The starting design was an antibody Fv set against a carrier domain-containing protein from Streptomycetaceae, with both of its chains on the target's helices and adjoining loops. Every structure and binding effect described here was computed, and none was measured.

Target: MTPRRRATPEESMHSSRIRTHAQAVWAKVLSTDVDDTTDFFESGGHSFAAMRITVLLDEALQTRTETQLLFDYPLFADYVAALTTSLDAPSLDPADRPQQ

Starting design: VH: QVQLQQSDAELVKPGASVKISCKASGYTSILLNIHWVKQKPEQGLEWIGYIDLYYDKTKYNEKFKGKATLTADKSSSTAYMQLNSLTSEDSAVYFCKMRSVFYWGQGTTLTVSS VL: DIVMTQSQKFMSTSLGNRVSVTCKASQNIFIAVAWFQQKPGQSPKTLIYSATKRLSGVPDRFTGSGSGTDFTLTINNVQSEDLAEYFCQQSDRGVPTFGGGTKLEIK

Predicted starting complex, target first:
Amino acid sequence: MTPRRRATPEESMHSSRIRTHAQAVWAKVLSTDVDDTTDFFESGGHSFAAMRITVLLDEALQTRTETQLLFDYPLFADYVAALTTSLDAPSLDPADRPQQ
Amino acid sequence: QVQLQQSDAELVKPGASVKISCKASGYTSILLNIHWVKQKPEQGLEWIGYIDLYYDKTKYNEKFKGKATLTADKSSSTAYMQLNSLTSEDSAVYFCKMRSVFYWGQGTTLTVSS
Amino acid sequence: DIVMTQSQKFMSTSLGNRVSVTCKASQNIFIAVAWFQQKPGQSPKTLIYSATKRLSGVPDRFTGSGSGTDFTLTINNVQSEDLAEYFCQQSDRGVPTFGGGTKLEIK
Repeated sequence: MTPRRRATPEESMHSSRIRTHAQAVWAKVLSTDVDDTTDFFESGGHSFAAMRITVLLDEALQTRTETQLLFDYPLFADYVAALTTSLDAPSLDPADRPQQ
Repeated sequence: QVQLQQSDAELVKPGASVKISCKASGYTSILLNIHWVKQKPEQGLEWIGYIDLYYDKTKYNEKFKGKATLTADKSSSTAYMQLNSLTSEDSAVYFCKMRSVFYWGQGTTLTVSS
Repeated sequence: DIVMTQSQKFMSTSLGNRVSVTCKASQNIFIAVAWFQQKPGQSPKTLIYSATKRLSGVPDRFTGSGSGTDFTLTINNVQSEDLAEYFCQQSDRGVPTFGGGTKLEIK
């Protein structure tokens, strides 16, 4: 297994921008402070809130993501990592793209 | 592609402990949230909990707190579930899975018998 | 916890028919439902997520519908390999919970 390479400064700034938007949107929808260890469901999240987060983030980042991503990665840091990976990958219909 | 390989079936005596493993194979598995599910024929499926291999965070179904302990070895991409103080009620098939709903382990049958 | 109820434990049908498996949530779960197929001696296989979205590789004859509390998995043109048990699961909030399952028999 090849270890994940250390991010370059440009990649770190890209991920930081995604994290900043995600943190603001989660905090707004969940009405709470959000950090890397925040769990979506433990913070009162539910599927409608997940859809609201997804819509707001799609608008902020000018992209299309699936609400299922939040269900798959309910820990904030995991969600940001998964979202970042999804936005950097070749564009595929989520229904046609298996999760890694 | 990601696959989840679980340890072999176990036959154990009441009161013992058992540790079931779930090895993820596939390059990107380091970001895995591994979930554990119990299946009994008459009672269906029950969620036990999950472990985040990257952030070392666990969450348990309250019903299984004290019964199940979830751990992981990041270097081998392996999640573990230890079941303690075994009784016949713990006899079941145990699955690991990714929450993403795409990947289930093959199941590990646990039989608790005197 | 959210209770997921599959009111029919057994269903029987013939090849080529259309069959519908239902699932009712004890409270509004929006669209946070997944459907699984489990054949005898095998682990569950995901068919549908987010109530209607078919996983890649799942035949078109499987469709999901519903929102809120009432959800349906429809199998059109039933094939012999569709002999299995079908479960729903909610992921809306709290502890994920599963329906009791519906066993489909094919005559």

Numbering runs sequentially along each chain, and residues without a heavy-chain or light-chain label are the target's. Light-chain F30 lay against S47, F48 and M51, while light-chain I29 and D92 hydrogen-bonded to S47. Heavy-chain R99 and light-chain A32 met F71, and heavy-chain S100 bonded to D72 through its backbone. Salt bridges joined heavy-chain K57 to E42 and light-chain K53 to E66.

The first variant combined heavy-chain V101Q with light-chain K53R and S91V. The valine had grazed Q68 and D72, the lysine had paired with E66, and the serine had brushed F41 and F71. The modelled interface deteriorated, and the starting design remained the baseline. No reliable pose emerged, leaving the cause unclear.

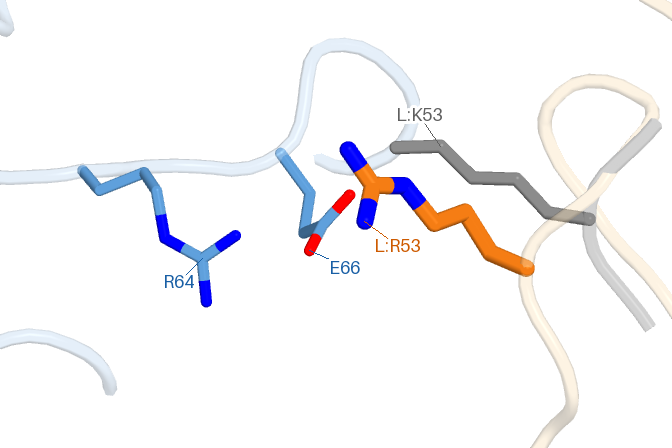
Light-chain K53R near R64 and E66, with the old side chain gray, the new one orange and target residues blue. Here and below, any dashes link polar atoms that lie close in one sampled model; some don't hold up in repeat predictions, and the text doesn't count them.

Next came heavy-chain Y54K and Y55H with light-chain S91Y. Heavy-chain Y54 had skimmed D78 and Y55 had rested on L75 and A77, while the serine made only its faint contacts. This was predicted to boost binding greatly, and all three substitutions entered the baseline. In a shifted pose, light-chain Y91 lay against Q68 and F71 and hydrogen-bonded to Q68. Heavy-chain H55 kept L75 and bonded to D78, though K54 stayed peripheral. Heavy-chain R99 traded F41 and F71 for a salt bridge with D72, and heavy-chain N33 and S100 gained hydrogen bonds to the D72 backbone and Q68, respectively. Rings with polar groups plausibly suited this mixed surface, but no substitution was tested alone.

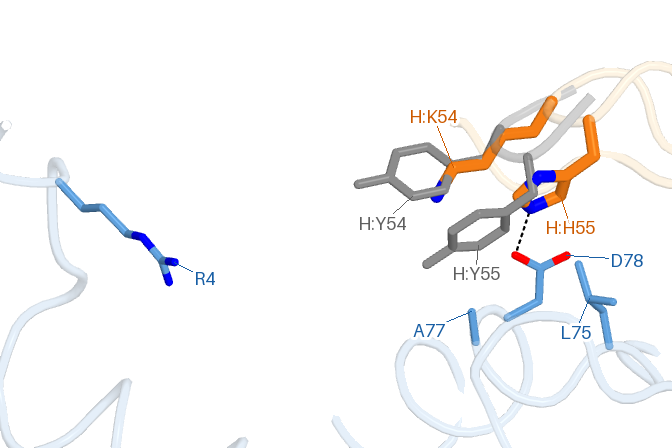
Heavy-chain Y55H and Y54K beside L75, A77 and D78.

Light-chain F30S, I31L and R93A replaced the ring covering S47, F48 and M51, an isoleucine just reaching S47, and an arginine at the edge of G45 and H46. Predicted binding fell sharply, and the complex could not be placed with confidence. Serine may have been too small and polar to cover F48 and M51.

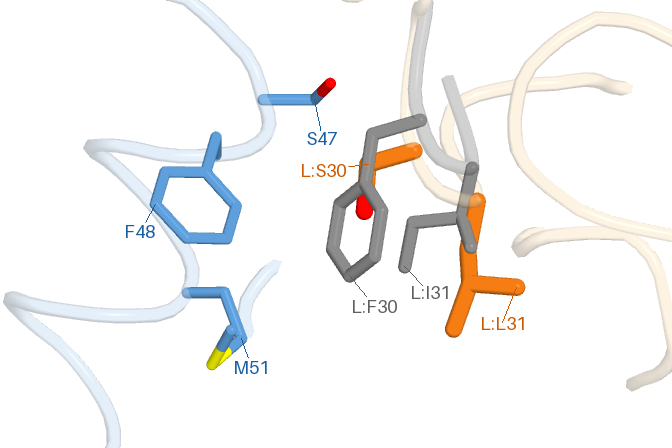
Light-chain F30S and I31L overlaid on the baseline pose, with S47, F48 and M51.

In the heavy chain, D52E, K59S and Y103H altered an aspartate close to the like-charged D78, a lysine grazing E42, and a tyrosine resting on A95. The modelled interface deteriorated greatly. The Fv adopted a different pose in which none of the new residues held a steady contact. Glutamate preserved the acidic charge, but the contacts did not explain so large a loss.

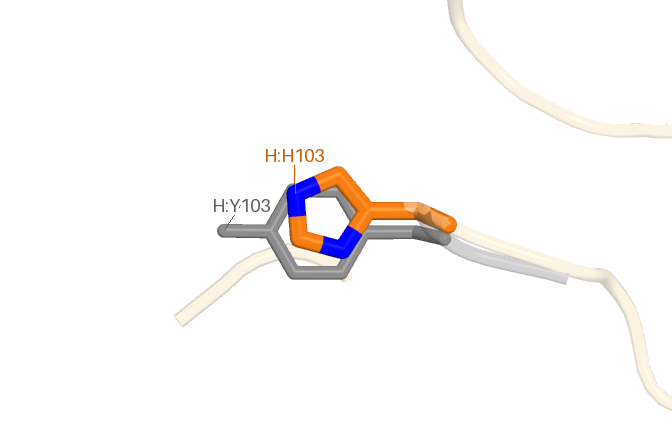
Heavy-chain Y103H, with the baseline binder overlaid on the new pose.

Heavy-chain Y27H and S29N, at positions without steady contacts, accompanied light-chain Y49H, whose tyrosine had leaned on Q68. The combination was predicted to diminish binding. The pose shifted, the light-chain histidine hardly reached Q68, and heavy-chain S100 lost F71. The smaller ring may have supported Q68 less well.

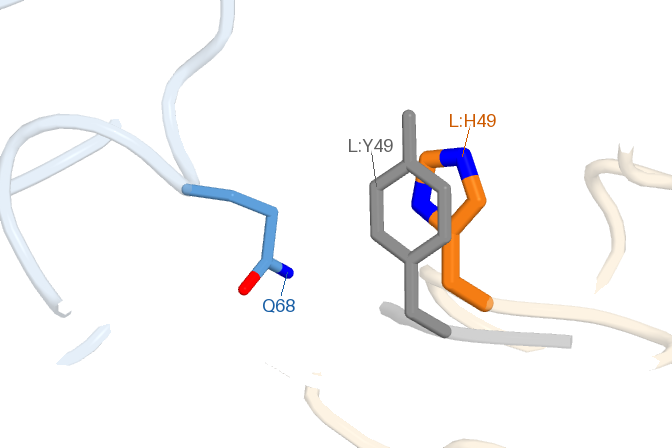
Light-chain Y49H beside Q68, with the baseline binder overlaid on the new pose.

Another variant joined heavy-chain S100Q to light-chain A32L and S56H. The heavy-chain serine had bonded to Q68 and D72 and touched F71, the alanine had also met F71, and the light-chain serine had no stable partner. A large deterioration of the modelled interface followed. The glutamine only brushed F71 and D72, and the histidine grazed P94 and R97. The leucine reached S47 and F71, but light-chain I29 lost its S47 bond and light-chain F30 lost F48. Crowding around F71 could have displaced that loop.

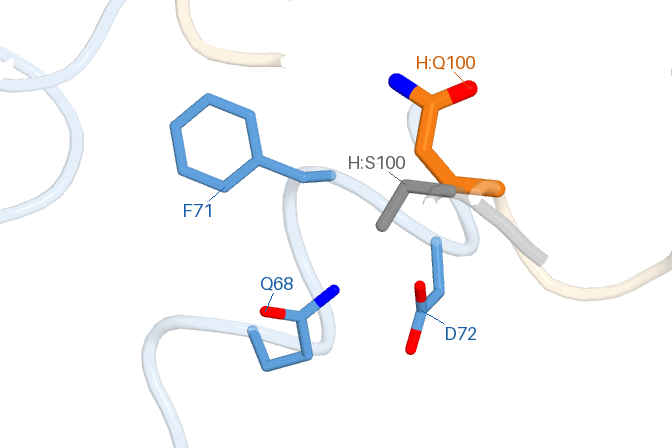
Heavy-chain S100Q with Q68, F71 and D72.

Light-chain A32L was then paired with heavy-chain S29V, changing the alanine against F71 and a serine with no lasting contact. This was predicted to diminish binding severely, and it yielded no dependable pose. Two large losses sharing the leucine suggested little spare room beside F71, although it never appeared alone.

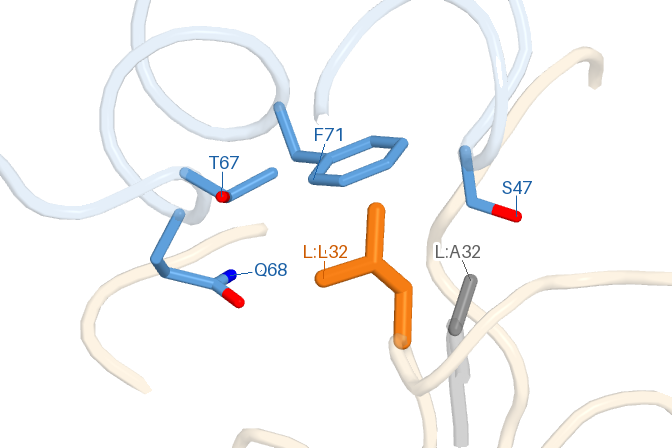
Light-chain A32L overlaid on the baseline pose, among S47, T67, Q68 and F71.

Light-chain L55F and R93N replaced a leucine lying against A95 and the arginine skirting G45 and H46. The modelled interface improved, and both were carried forward. The phenylalanine had no steady target contact and the asparagine only grazed F41, so direct contacts did not account for the gain.

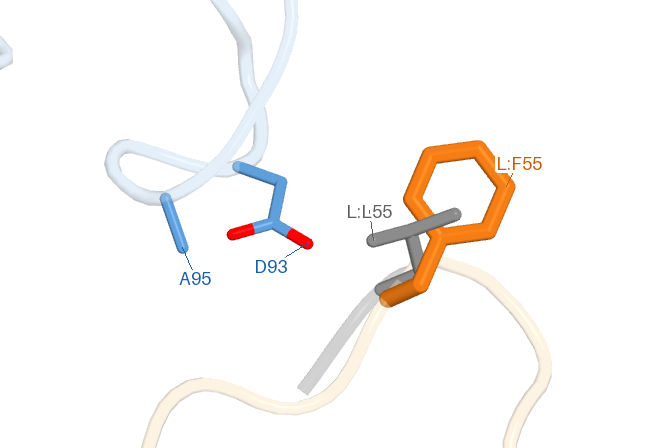
Light-chain L55F with D93 and A95.

Heavy-chain S29R, K57N and R99K followed. In the updated baseline, the serine touched Q99, the lysine formed salt bridges with D39 and E42, and the arginine lay along Y73 and D72, pairing with the latter. Predicted binding diminished. The new arginine found no partner, the asparagine barely reached L75, and the new lysine kept the packing without the salt bridge. Light-chain K53 also lost its pairing with E66. Weaker charge pairing was a likely cause.

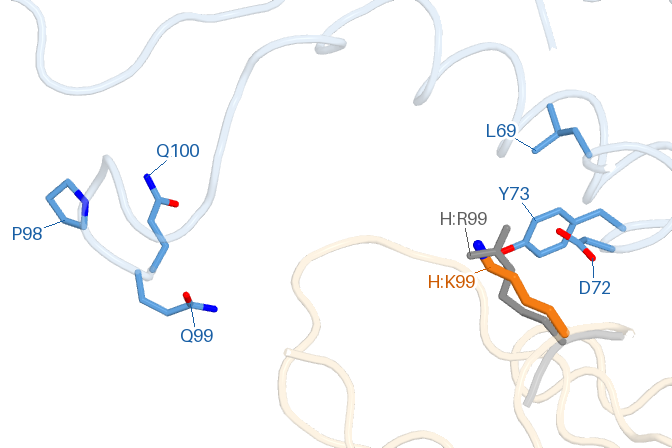
Heavy-chain R99K near L69, D72 and Y73.

Heavy-chain N33D and D52L were tried with light-chain D92E. The asparagine had bonded to the D72 backbone, the heavy-chain aspartate sat near D78, and the light-chain aspartate bonded to S47. Here the modelled interface deteriorated. The glutamate retained the S47 bonds and added H46, but neither new heavy-chain residue held a contact, and the shifted pose drew heavy-chain L31 off D78 and A81. Aspartate at heavy-chain 33 probably suited this acidic surface poorly, having lost asparagine's hydrogen-bond donor.

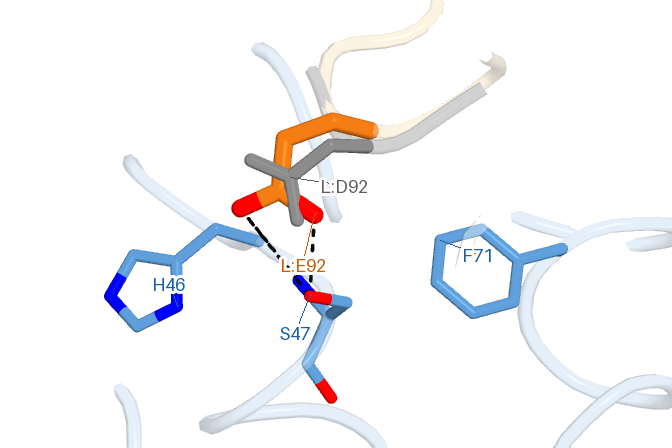
Light-chain D92E beside H46, S47 and F71.

Heavy-chain Y27T, K57I and Y103N removed a tyrosine that bonded to Y73 and touched Q99, the lysine bridging D39 and E42, and a tyrosine then without a steady partner. Together they were predicted to diminish binding. Only the isoleucine made contact, at L75, and heavy-chain S100 let go of Q68 and F71. As with asparagine earlier, a neutral residue at heavy-chain 57 gave up the salt bridges, which may have contributed.

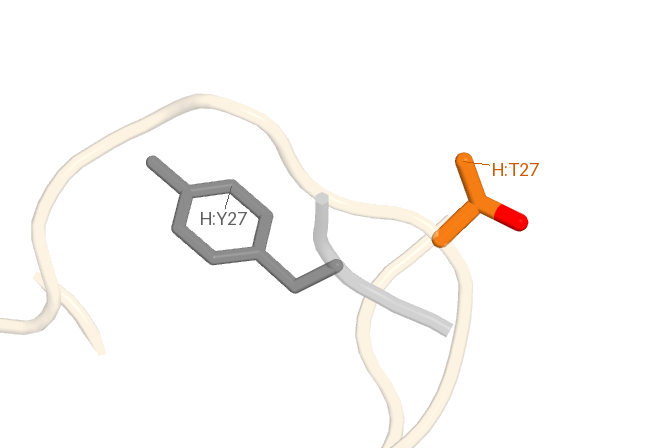
Heavy-chain Y27T, with the baseline binder overlaid on the new pose.

Heavy-chain T28S and N33D came with light-chain F30V. The threonine and asparagine had bonded to the backbones of Q100 and D72, respectively, and the phenylalanine had covered S47, F48 and M51. The modelled interface deteriorated badly, with no trustworthy pose. Either the added negative charge or valine's short reach could have been responsible.

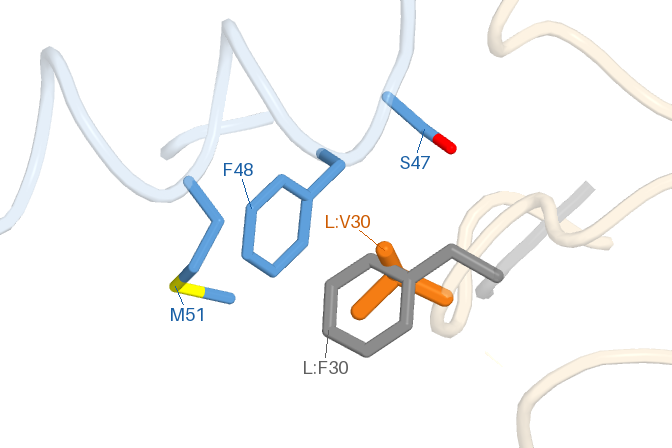
Light-chain F30V overlaid on the baseline pose, with S47, F48 and M51.

Light-chain F30I changed the same ring over S47, F48 and M51, alongside heavy-chain Y50E, where tyrosine had lightly touched D39 and P74. The pair was predicted to diminish binding. The isoleucine kept S47 and F48 but missed M51, and the backbone bond to S47 passed from light-chain I29 to I31. The glutamate made no steady contact. Incomplete hydrophobic cover and an acid near D39 were both plausible costs.

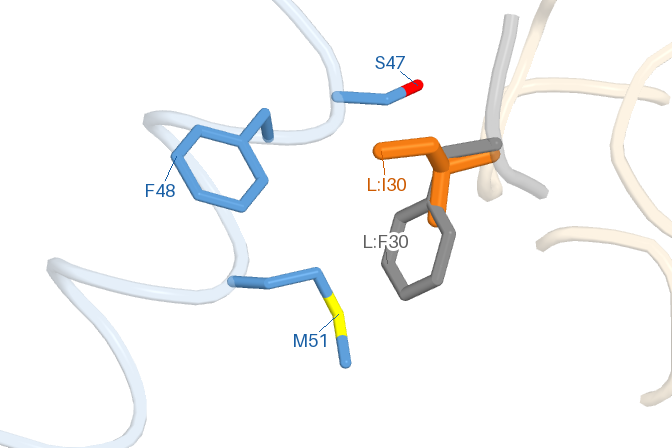
Light-chain F30I against S47, F48 and M51.

Heavy-chain S29F and F102Y were combined with light-chain Y91V. The serine had touched Q99, the phenylalanine had met Q68, and the tyrosine had bonded to Q68 while covering F71. The modelled interface was much poorer, and no convincing placement emerged. Valine could supply neither the tyrosine's reach nor its hydroxyl, a possible reason for the loss.

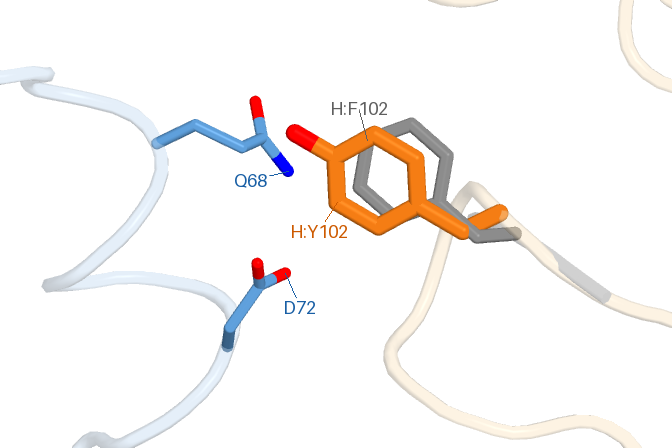
Heavy-chain F102Y overlaid on the baseline pose, near Q68 and D72.

Light-chain Y91F removed just the hydroxyl from that tyrosine at Q68 and F71. With it came heavy-chain H55A and Y103R, replacing a histidine on L75 and a tyrosine lacking steady contact. Predicted binding dropped steeply, and the pose was again uncertain. Losing the Q68 hydrogen bond, the L75 contact or both may have mattered.

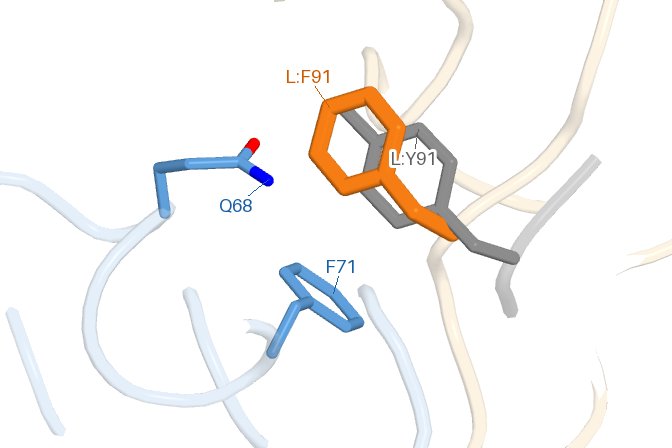
Light-chain Y91F overlaid on the baseline pose, with Q68 and F71.

Heavy-chain D52L and S100M were tested with light-chain F30L. These replaced the aspartate near D78, the serine engaging Q68, F71 and D72, and the ring over S47, F48 and M51. The variant was predicted to boost binding and became the baseline. The light-chain leucine kept all three contacts, including M51, which isoleucine had missed. The methionine gave up the serine's side-chain bonds but reached F41 and retained the backbone bond to D72. The heavy-chain leucine grazed L75, and heavy-chain H55 settled against D78. New hydrophobic contact and relief of charge repulsion were plausible benefits, though D52L had also appeared in an earlier loss.

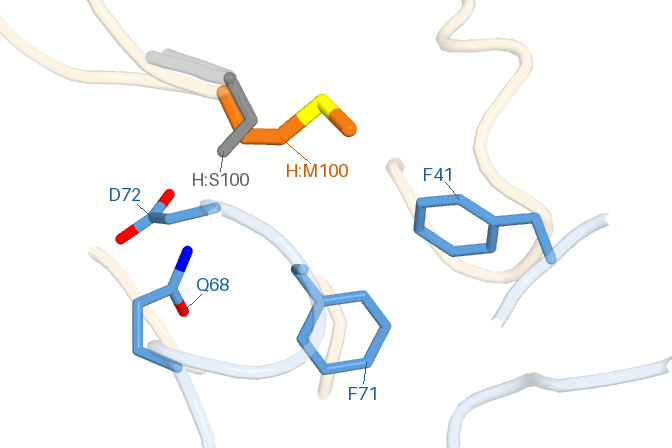
Heavy-chain S100M among F41, Q68, F71 and D72.

Heavy-chain T28E and light-chain Y91T changed a threonine skimming P98 and Q99 and the tyrosine engaging Q68 and F71. The modelled interface deteriorated. The glutamate touched M1, while the new threonine kept only F71, and light-chain S50 also lost its bond to Q68. The smaller side chain apparently left Q68 poorly held.

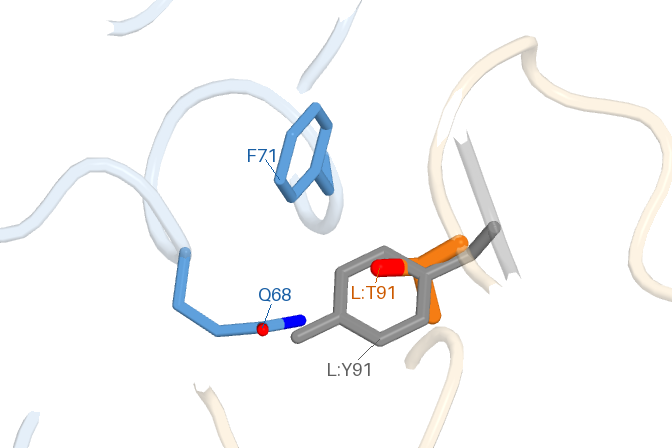
Light-chain Y91T with Q68 and F71.

Heavy-chain M98F and Y103R were joined by light-chain D92N. The methionine had brushed A95, the tyrosine now bonded to D96, and the aspartate bonded to S47. Predicted binding was essentially unchanged, so the baseline stood. The phenylalanine had no steady contact, the arginine formed a salt bridge with D96, and the asparagine kept the S47 bonds and added one between backbones. Hydrogen bonding to S47 seemed not to need a negative charge.

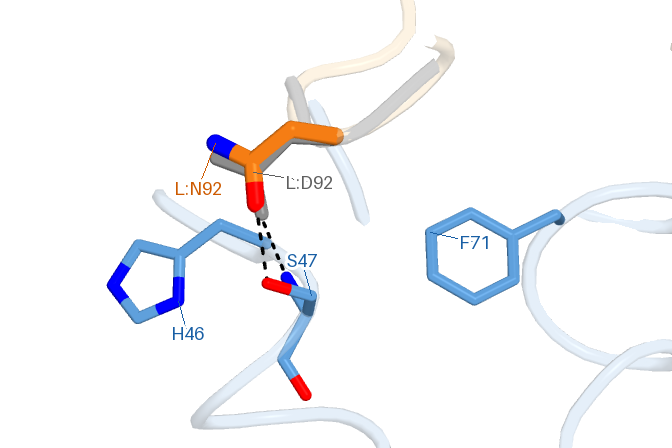
Light-chain D92N near H46, S47 and F71.

The best design overall carried heavy-chain D52L, Y54K, Y55H and S100M with light-chain F30L, L55F, S91Y and R93N. Its modelled interface was confidently placed and far better than the starting one.

Final design: VH: QVQLQQSDAELVKPGASVKISCKASGYTSILLNIHWVKQKPEQGLEWIGYILLKHDKTKYNEKFKGKATLTADKSSSTAYMQLNSLTSEDSAVYFCKMRMVFYWGQGTTLTVSS VL: DIVMTQSQKFMSTSLGNRVSVTCKASQNILIAVAWFQQKPGQSPKTLIYSATKRFSGVPDRFTGSGSGTDFTLTINNVQSEDLAEYFCQQYDNGVPTFGGGTKLEIK

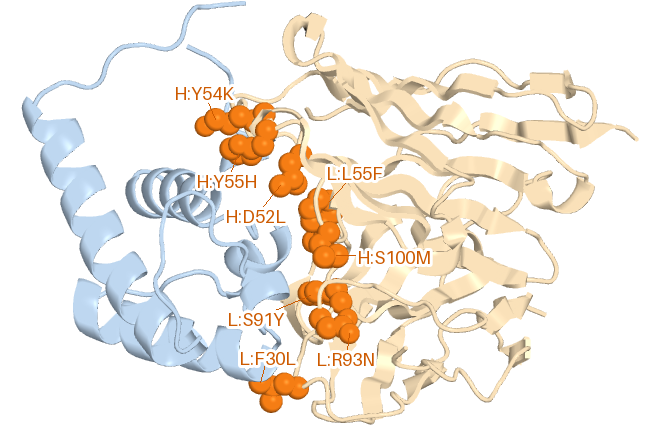
The final complex, with the target pale blue, the binder pale orange and side chains that differ from the start as orange spheres.

Although substitutions were always tested in groups, the predictions favored a consistent arrangement. Around Q68 and F71, they favored tyrosine at light-chain 91, supported by light-chain Y49, S50 and a small A32. The S47, F48 and M51 patch suited leucine or phenylalanine at light-chain 30, with a hydrogen-bonding partner for S47 at light-chain 92. The acidic residues were matched by heavy-chain K57 at D39 and E42, heavy-chain R99 at D72, and light-chain K53 at E66. Heavy-chain N33 held the D72 backbone, H55 spanned L75 and D78, and M100 reached F41.

The predictions argued against replacing the light-chain 91 tyrosine, enlarging light-chain 32, or putting serine, valine or isoleucine at light-chain 30. They also disfavored variants that neutralized heavy-chain 57 or added acids at heavy-chain 33 or 50, facing an already acidic surface.